# Substitutions in an antibody Fv directed at phosphatase NudJ

The target was phosphatase NudJ from Pseudomonadota.

Target sequence: MKEPALPRLGAIAVVLHQGKVLLVRRKNPPDAGLWGFPGGHVDAGETALAAAARELAEETGVIARPVRYLTNLDIILHDAAGALQFHFLLAVVLCDYVSGTPVAADDVTDAGWIAVADVRTLPSSADVDRIIALAYSTTPTIGPI

Starting Fv, numbered sequentially along each chain: VH: QVQLQESGPGLVKPSETLSLTCTVSGFSISDSDWHWVRQAPGKGLEWLGVILDPGHTEYNTPFTSRLTISVDTSKNQFSLKLSSVTAADTAVYYCARLYGLYNIHWGQGTLVTVSS VL: EIVLTQSPDFQSVTPKEKVTITCRASQSVLEKLHWYQQKPDQSPKLLIKHADELVSGIPSRFSGSGSGTDFTLTINSLEAEDAATYYCQQFFLYPLTFGQGTKLEIK

Folding the sequences together gives this model.
């Protein structure tokens, strides 16, 4: 019998810079082919803030400073037979851009600065649009453009 | 200005492979996602699949075992192969861009008939 | 898979009347929905993008509204050349899907 997936910790990096958001195109399930935030597992002994910045660099080559948590996401997905397939608690981390030009690496197939106004034109994971809105509403210095 | 043009045989025998090519003009093929859609006579539009830059594909569920979409960047073309065809695969086949940063475009369509 | 259900399937309409076509998604697609017009032997023609943005060159009698699961295409004062089949299309998730179509005919 297949054992159920255990809950895992993950972190994603939200980088908003000059009216653009840094997004990656996922290679693997869940959300293969969709645009989403860079991120991955939190390693043993690592903070979720540090994990977000590390995964950002690994997946895109972009360096950014983690600032604070925006929210948490529960990712709970079942397969067609009803068995638990994915279970993550994802820390959503706001990051300030420091340096680097995004180049896709590791588990992503594309990476780039997407104008926030253009995110609506892309197939993206369900939370992308909501998280961008949350970042603007809770971080007055970013502001909508 | 962007133009999409389908080409390939209009008649394919049952059990053989349907093969079509879409030539993209006025735009670099590596800068967008490119789709195949078909329409059986008198029926609605059916999405077949997409090729993503850099060459990853997503296929509609009924076609995952029979459909291959590929790209040739040197010719600015992408292609469709649908194996083991039957009369149910008779349709007008369109290549298209269906979302993204750039304008939506459809080819003129090409009718492919599956018949002995 | 996201199912798009259009209503009505068919409508016979007098010129100058207002026409409303609906598209209901089986789950939220946000505003990631397009409307197309298709005439016989032609490729689909984009009318409305992103639920409510009128495409340049399309007559202003066409408009779109809605978000999430419920979308509407409106033709304000139907013209004879508007006789066609209309499709909604979502691009929120793969596979991309189309509505089954709404055929409009002139009385």
């Amino acid at each position: 019998m297949k054992e159920p997936a255990l809950p895992r910790l993950g972190a994603i990096a939200v980088v908003l810079h000059q009216g653009k958001v840094l997004l990656v195109r996922r290679k693997n399930p869940p959300d293969a082919g969709l645009w989403g935030f860079p991120g991955g597992h939190v390693d043993a002994g690592e903070t979720a803030l540090a994990a977000a910045a590390r995964e950002l660099a690994e997946e895109t080559g972009v360096i950014a400073r983690p600032v604070r948590y925006l929210t948490n996401l529960d990712i709970i997905l079942h397969d067609a037979a009803g068995a638990l397939q994915f279970h993550f608690l994802l820390a959503v981390v706001l990051c300030d851009y420091v340096s680097g030009t995004p180049v896709a690496a590791d588990d992503v197939t594309d990476a780039g600065w997407i104008a926030v106004a253009d995110v609506r034109t892309l197939p993206s994971s369900a939370d992308v649009d909501r998280i961008i809105a949350l970042a603007y509403s809770t971080t007055p210095t970013i502001g909508p453009i | 200005q962007v133009q999409l043009q389908e080409s390939g045989p209009g008649l394919v025998k049952p059990s053989e492979t349907l093969s079509l090519t879409c030539t993209v003009s006025g735009f670099s093929i590596s800068d967008s996602d490119w789709h195949w859609v078909r329409q059986a006579p008198g029926k609605g539009l059916e999405w077949l699949g997409v090729i993503l830059d850099p060459g990853h594909t997503e296929y509609n569920t009924p076609f995952t075992s029979r459909l291959t979409i590929s790209v040739d960047t040197s010719k600015n073309q992408f292609s469709l192969k649908l194996s083991s065809v039957t009369a149910a695969d008779t349709a007008v086949y369109y290549c298209a861009r269906l979302y993204g940063l750039y304008n939506i475009h459809w080819g003129q369509g090409t009718l492919v008939t599956v018949s002995s | 898979e996201i199912v798009l259900t259009q209503s009505p399937d068919f409508q016979s309409v007098t010129p100058k009347e207002k026409v409303t076509i609906t598209c209901r998604a089986s789950q939220s697609v946000l505003e990631k929905l397009h409307w197309y017009q298709q005439k016989p032997d032609q490729s689909p023609k984009l009318l409305i993008k992103h639920a409510d943005e009128l495409v340049s060159g399309i007559p202003s009698r066409f408009s779109g509204s809605g978000s999430g699961t419920d979308f509407t295409l409106t033709i304000n004062s139907l013209e004879a050349e508007d006789a066609a089949t209309y499709y909604c299309q979502q691009f929120f998730l793969y596979p991309l899907t189309f509505g089954q179509g709404t055929k409009l005919e002139i009385k």

All structures, and all gains, losses and ties in binding, were computed rather than measured.

## Step 1: VH p.Tyr99Met

After VH p.Tyr99Met, predicted affinity was far lower than for the starting Fv, which remained the working design. In CDR-H3, Tyr99 had rested against target Pro123, whereas the methionine variant could not be placed reliably. Aromatic rings stack well on proline, and a flexible chain probably made a poor replacement.

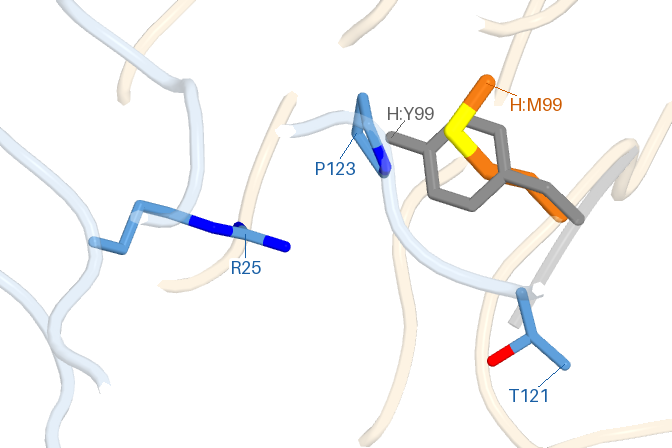
VH p.Tyr99Met near target Arg25, Thr121 and Pro123, with the old side chain gray, the new one orange and target residues blue. Dashes in these pictures mark polar contacts in a single prediction; only those that persist from model to model count as bonds in the text.

## Step 2: VH p.Asp33Gln

Versus the working design, VH p.Asp33Gln was predicted to bind far worse. Asp33 in CDR-H1 had formed a salt bridge with target Arg25. No dependable complex emerged with glutamine, suggesting that a neutral amide could not stand in for the negative charge.

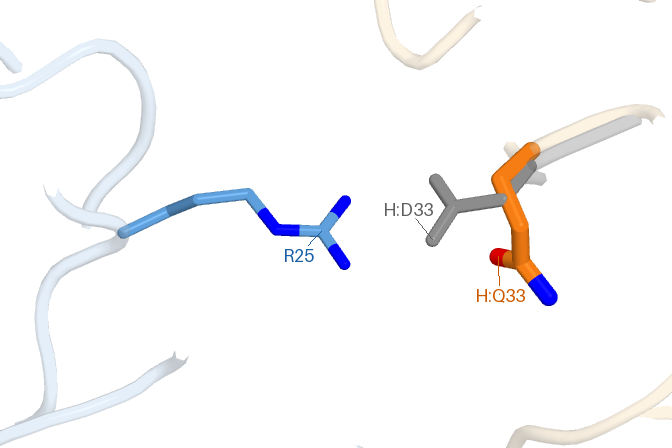
VH p.Asp33Gln, overlaid on the earlier pose, beside target Arg25.

## Step 3: VL p.Lys32Trp

If VL p.Lys32Trp was made, binding was expected to be far poorer. Lys32 in CDR-L1 had lain against target Arg120 and hydrogen-bonded to target Ser124 and the Leu122 backbone. The variant's placement was uncertain, but a bulky indole seemed unlikely to reproduce the bonds of a slender amine.

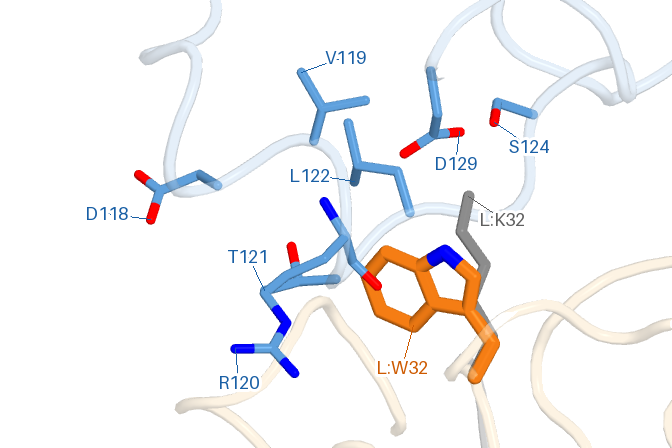
VL p.Lys32Trp, overlaid on the earlier pose, among target Arg120, Leu122, Ser124 and Asp129.

## Step 4: VH p.Gly100His

As long as VH p.Gly100His was included, the binder was predicted to fall far short of the working design. Gly100 in CDR-H3 had shared a main-chain hydrogen bond with target Thr121. Histidine gave no trustworthy arrangement, perhaps because backbones so close left little room for a side chain.

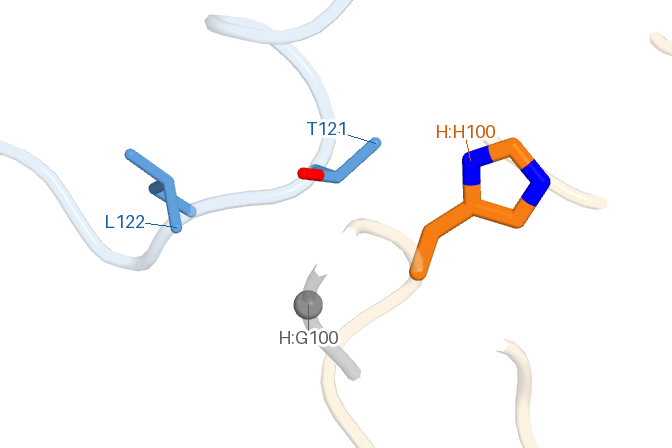
VH p.Gly100His beside target Thr121 and Leu122.

## Step 5: VL p.Glu31Lys, p.Lys32Met and p.Tyr94Leu

When VL p.Glu31Lys, p.Lys32Met and p.Tyr94Leu were combined, computed affinity decreased sharply. In CDR-L1, Glu31 had formed a salt bridge with target Arg120, although it sat near the like-charged target Asp129. Methionine lacked the amine through which VL Lys32 donated hydrogen bonds. In CDR-L3, Tyr94 had hydrogen-bonded to target Arg25 and covered target Gly33 and Leu34. The new complex was poorly defined, and no single substitution could be blamed.

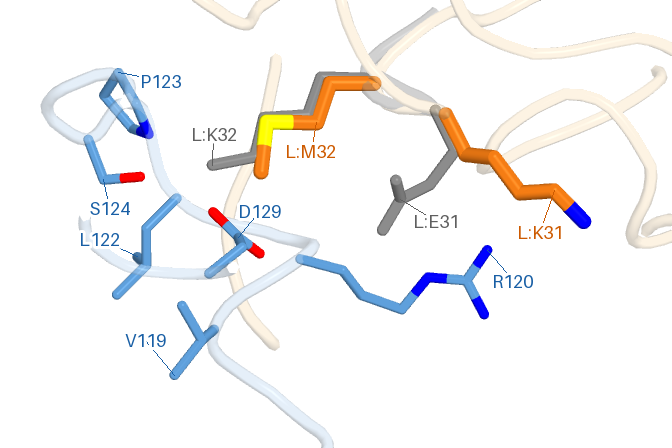
VL p.Glu31Lys and p.Lys32Met, overlaid on the earlier pose, near target Arg120, Ser124 and Asp129.

## Step 6: VL p.Glu53Lys

For the VL p.Glu53Lys variant, modelled binding strength shrank greatly. Glu53 in CDR-L2 had made a salt bridge with target Arg120. Lysine's contacts could not be established, but reversing the charge presumably turned attraction into repulsion.

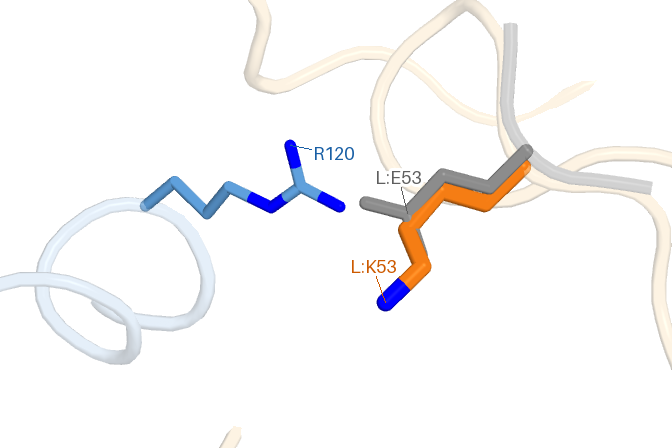
VL p.Glu53Lys beside target Arg120.

## Step 7: VH p.Gly100Ser

After VH p.Gly100Ser, predicted affinity was far lower. Like histidine, serine left the binding geometry unresolved. That even a small side chain was costly suggested that the backbone bond to target Thr121 depended on glycine's size or conformational freedom.

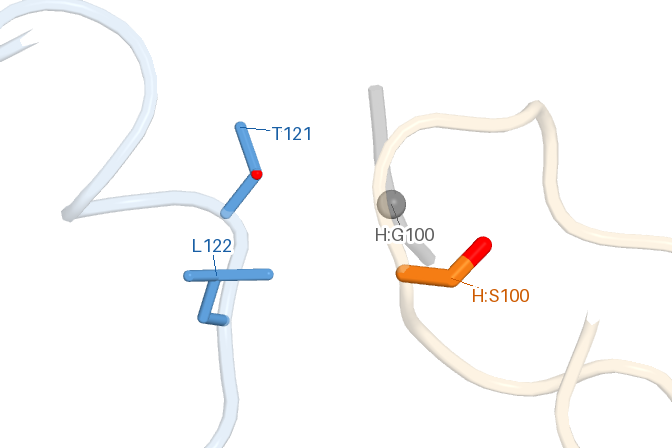
VH p.Gly100Ser beside target Thr121 and Leu122.

## Step 8: VH p.His56Tyr

Versus the working design, VH p.His56Tyr was computed to bind worse. His56 in CDR-H2 had leaned on target Thr109. The larger ring may have fitted less well, though the model was too uncertain to show this.

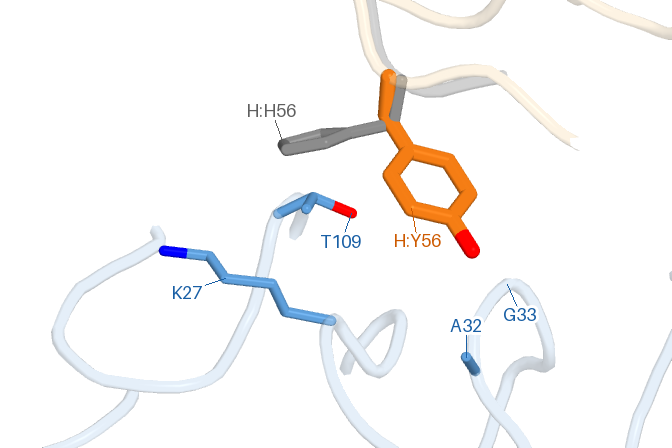
VH p.His56Tyr near target Lys27, Ala32 and Thr109.

## Step 9: VL p.His50Gly

If VL p.His50Gly was introduced, far poorer binding was expected. His50 in CDR-L2 had contacted target Arg120 and Thr121, with its backbone hydrogen-bonded to that arginine. The variant found no convincing position, plausibly because glycine removed the packing surface and loosened the loop. The starting Fv was still the working design.

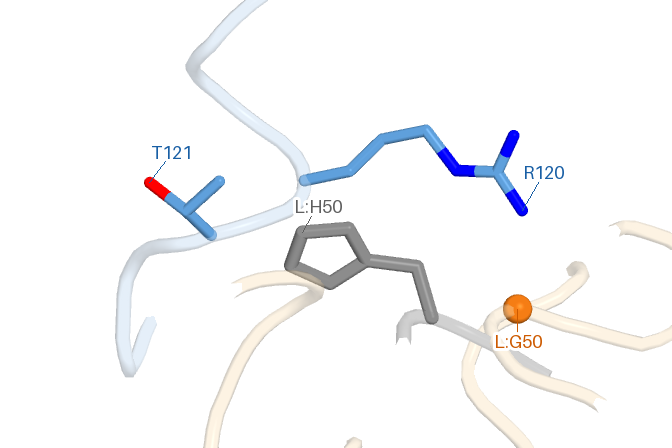
VL p.His50Gly beside target Arg120 and Thr121.

## Step 10: VH p.Leu101Pro

As long as VH p.Leu101Pro was present, the binder was predicted to outbind the working design. Both residues at this CDR-H3 position sat against target Asp118. Elsewhere, target Arg120 lost its packing with VL Glu31 and its bond to the VL His50 backbone. The contacts thus did not explain the gain, although proline may have stiffened the loop favorably. The substitution was carried forward.

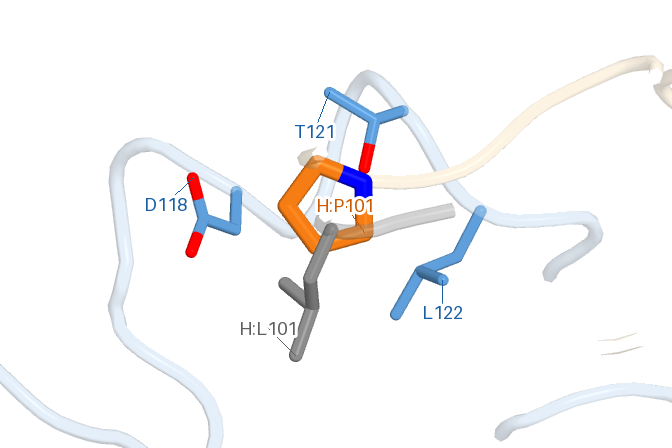
VH p.Leu101Pro near target Asp118, Thr121 and Leu122.

## Step 11: VH p.Pro54Ser

With VH p.Pro54Ser, computed affinity roughly stayed put. Pro54 in CDR-H2 had made no consistent target contact. Serine reached target Thr109, but VH His56 lost its hold on that residue, so the effects may have cancelled. The working design kept Pro54.

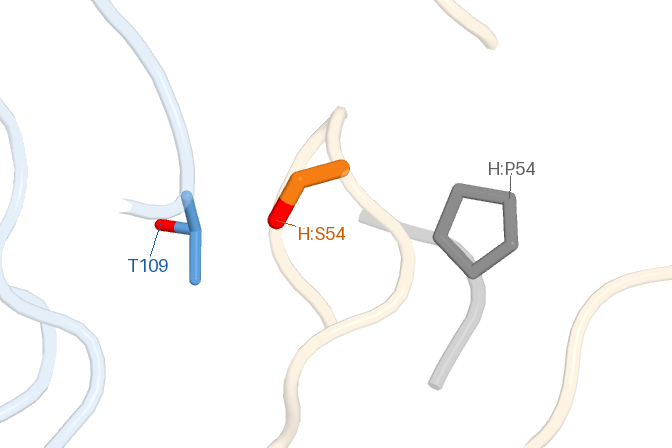
VH p.Pro54Ser beside target Thr109, with the old binder overlaid on the new pose.

## Step 12: VH p.Tyr99Arg

For the VH p.Tyr99Arg variant, predicted binding strength shrank drastically. The ring that had met target Pro123 was gone, and no reliable complex resulted. Together with the methionine result, this suggested that a long side chain, charged or not, could not replace the aromatic face. Tyrosine stayed.

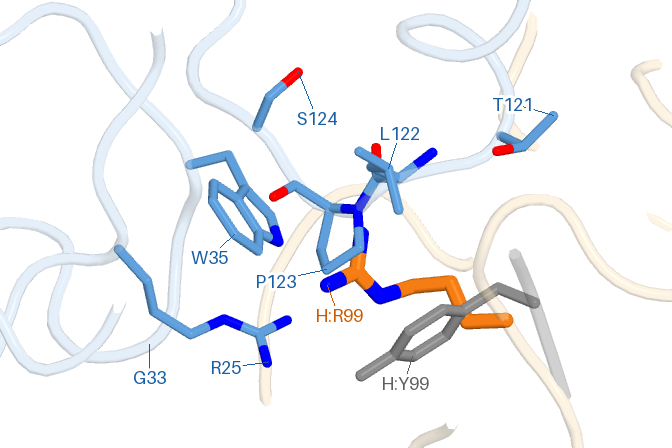
VH p.Tyr99Arg, overlaid on the earlier pose, near target Arg25, Trp35 and Pro123.

## Step 13: VH p.Glu58Leu

After VH p.Glu58Leu, modelled affinity was higher. Glu58 in CDR-H2 had only grazed target Ala32 and Gly33, whereas leucine settled against Ala32. A nonpolar side chain probably suited alanine's methyl group better than a carboxylate did. Leu58 joined the working design.

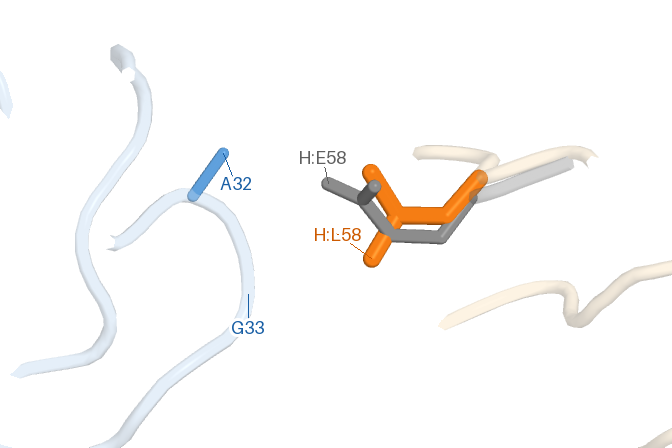
VH p.Glu58Leu beside target Ala32 and Gly33.

## Step 14: VH p.Asp53Lys, VH p.Pro54Ser and VL p.Asp52Ser

Versus the working design, the combination of VH p.Asp53Lys, VH p.Pro54Ser and VL p.Asp52Ser was predicted to bind better. In CDR-H2, Asp53 had faced the like charge of target Asp110, with which lysine now formed a salt bridge. VH Ser54 nestled against target Thr109, which proline had merely brushed. VL Asp52 in CDR-L2, paired with target Arg120 in the starting Fv, no longer had a stable contact, and serine made none either.

Elsewhere, VL Lys32 gained packing against target Leu122, and VL Glu31 was no longer close to target Asp129. The charge reversal offered the most plausible explanation, but it was never tested alone. All three substitutions were carried forward.

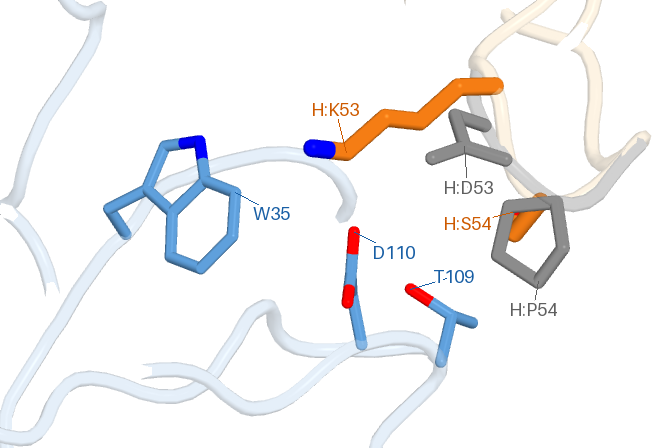
VH p.Asp53Lys and p.Pro54Ser near target Trp35, Thr109 and Asp110.

## Step 15: VL p.Leu30Lys

If VL p.Leu30Lys was made, binding was expected to be comparable. Leu30 in CDR-L1 had scarcely reached target Asp129, while lysine lay against target Ala126 and hydrogen-bonded to its backbone. The cost of desolvating and ordering lysine may have offset these contacts. Leucine was retained.

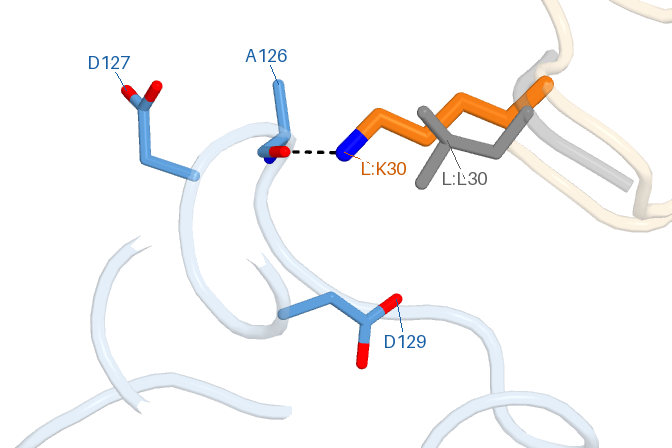
VL p.Leu30Lys near target Ala126, Asp127 and Asp129.

## Step 16: VH p.Leu52Val

As long as it carried VH p.Leu52Val, the binder was predicted to underperform the working design. Both side chains at this CDR-H2 position touched target Arg25, so the contacts left the loss unexplained. The shorter valine perhaps fitted less snugly, and it was not kept.

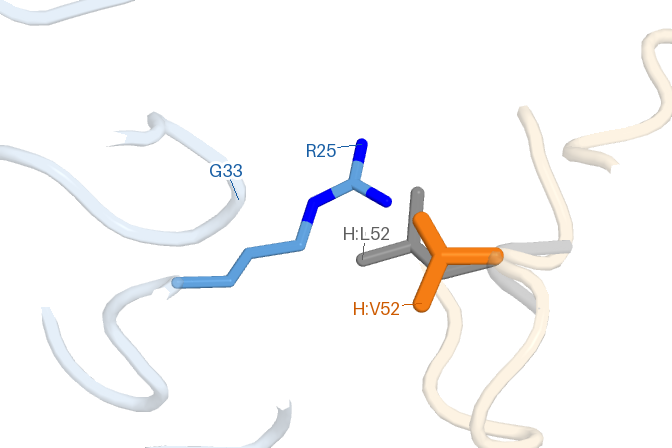
VH p.Leu52Val beside target Arg25 and Gly33.

## The combined substitutions

The best design, from step 14, carried VH p.Asp53Lys, p.Pro54Ser, p.Glu58Leu and p.Leu101Pro with VL p.Asp52Ser. It was predicted to bind far better than the starting Fv, through a confidently modelled interface.

Final sequence: VH: QVQLQESGPGLVKPSETLSLTCTVSGFSISDSDWHWVRQAPGKGLEWLGVILKSGHTLYNTPFTSRLTISVDTSKNQFSLKLSSVTAADTAVYYCARLYGPYNIHWGQGTLVTVSS VL: EIVLTQSPDFQSVTPKEKVTITCRASQSVLEKLHWYQQKPDQSPKLLIKHASELVSGIPSRFSGSGSGTDFTLTINSLEAEDAATYYCQQFFLYPLTFGQGTKLEIK

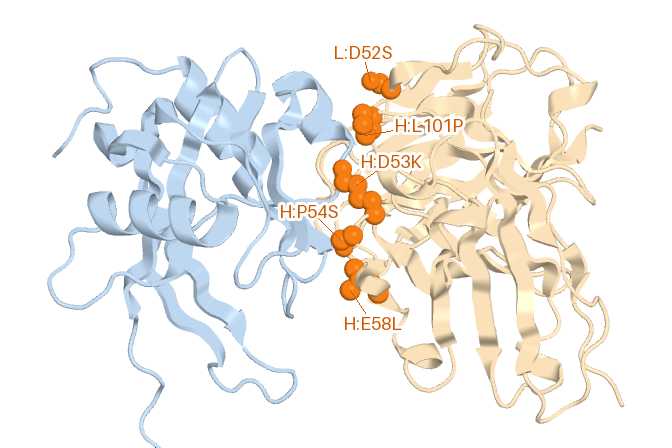
The final complex, with the target pale blue, the binder pale orange and side chains differing from the start as orange spheres.

## What NudJ asked of a binder

The predictions favored complementary charges: acids at VH 33 and VL 53 for target Arg25 and Arg120, and, on less direct evidence, lysine at VH 53 for target Asp110. They also favored lysine at VL 32, which bonded to target Leu122 and Ser124 and, in the final model, paired with target Asp129.

For shape, they preferred tyrosine at VH 99 against target Pro123, followed by glycine and proline at VH 100 and 101. Leucines suited VH 52 and 58, and histidines suited VH 56 and VL 50. VL Phe91, Phe92, Leu93 and Tyr94 supplied further packing, though none was varied alone.

The predictions argued against neutralizing VH Asp33, reversing the charge of VL Glu53, adding a side chain at VH 100, shortening VH Leu52, enlarging VL Lys32 or VH His56, and removing the rings of VH Tyr99 or VL His50.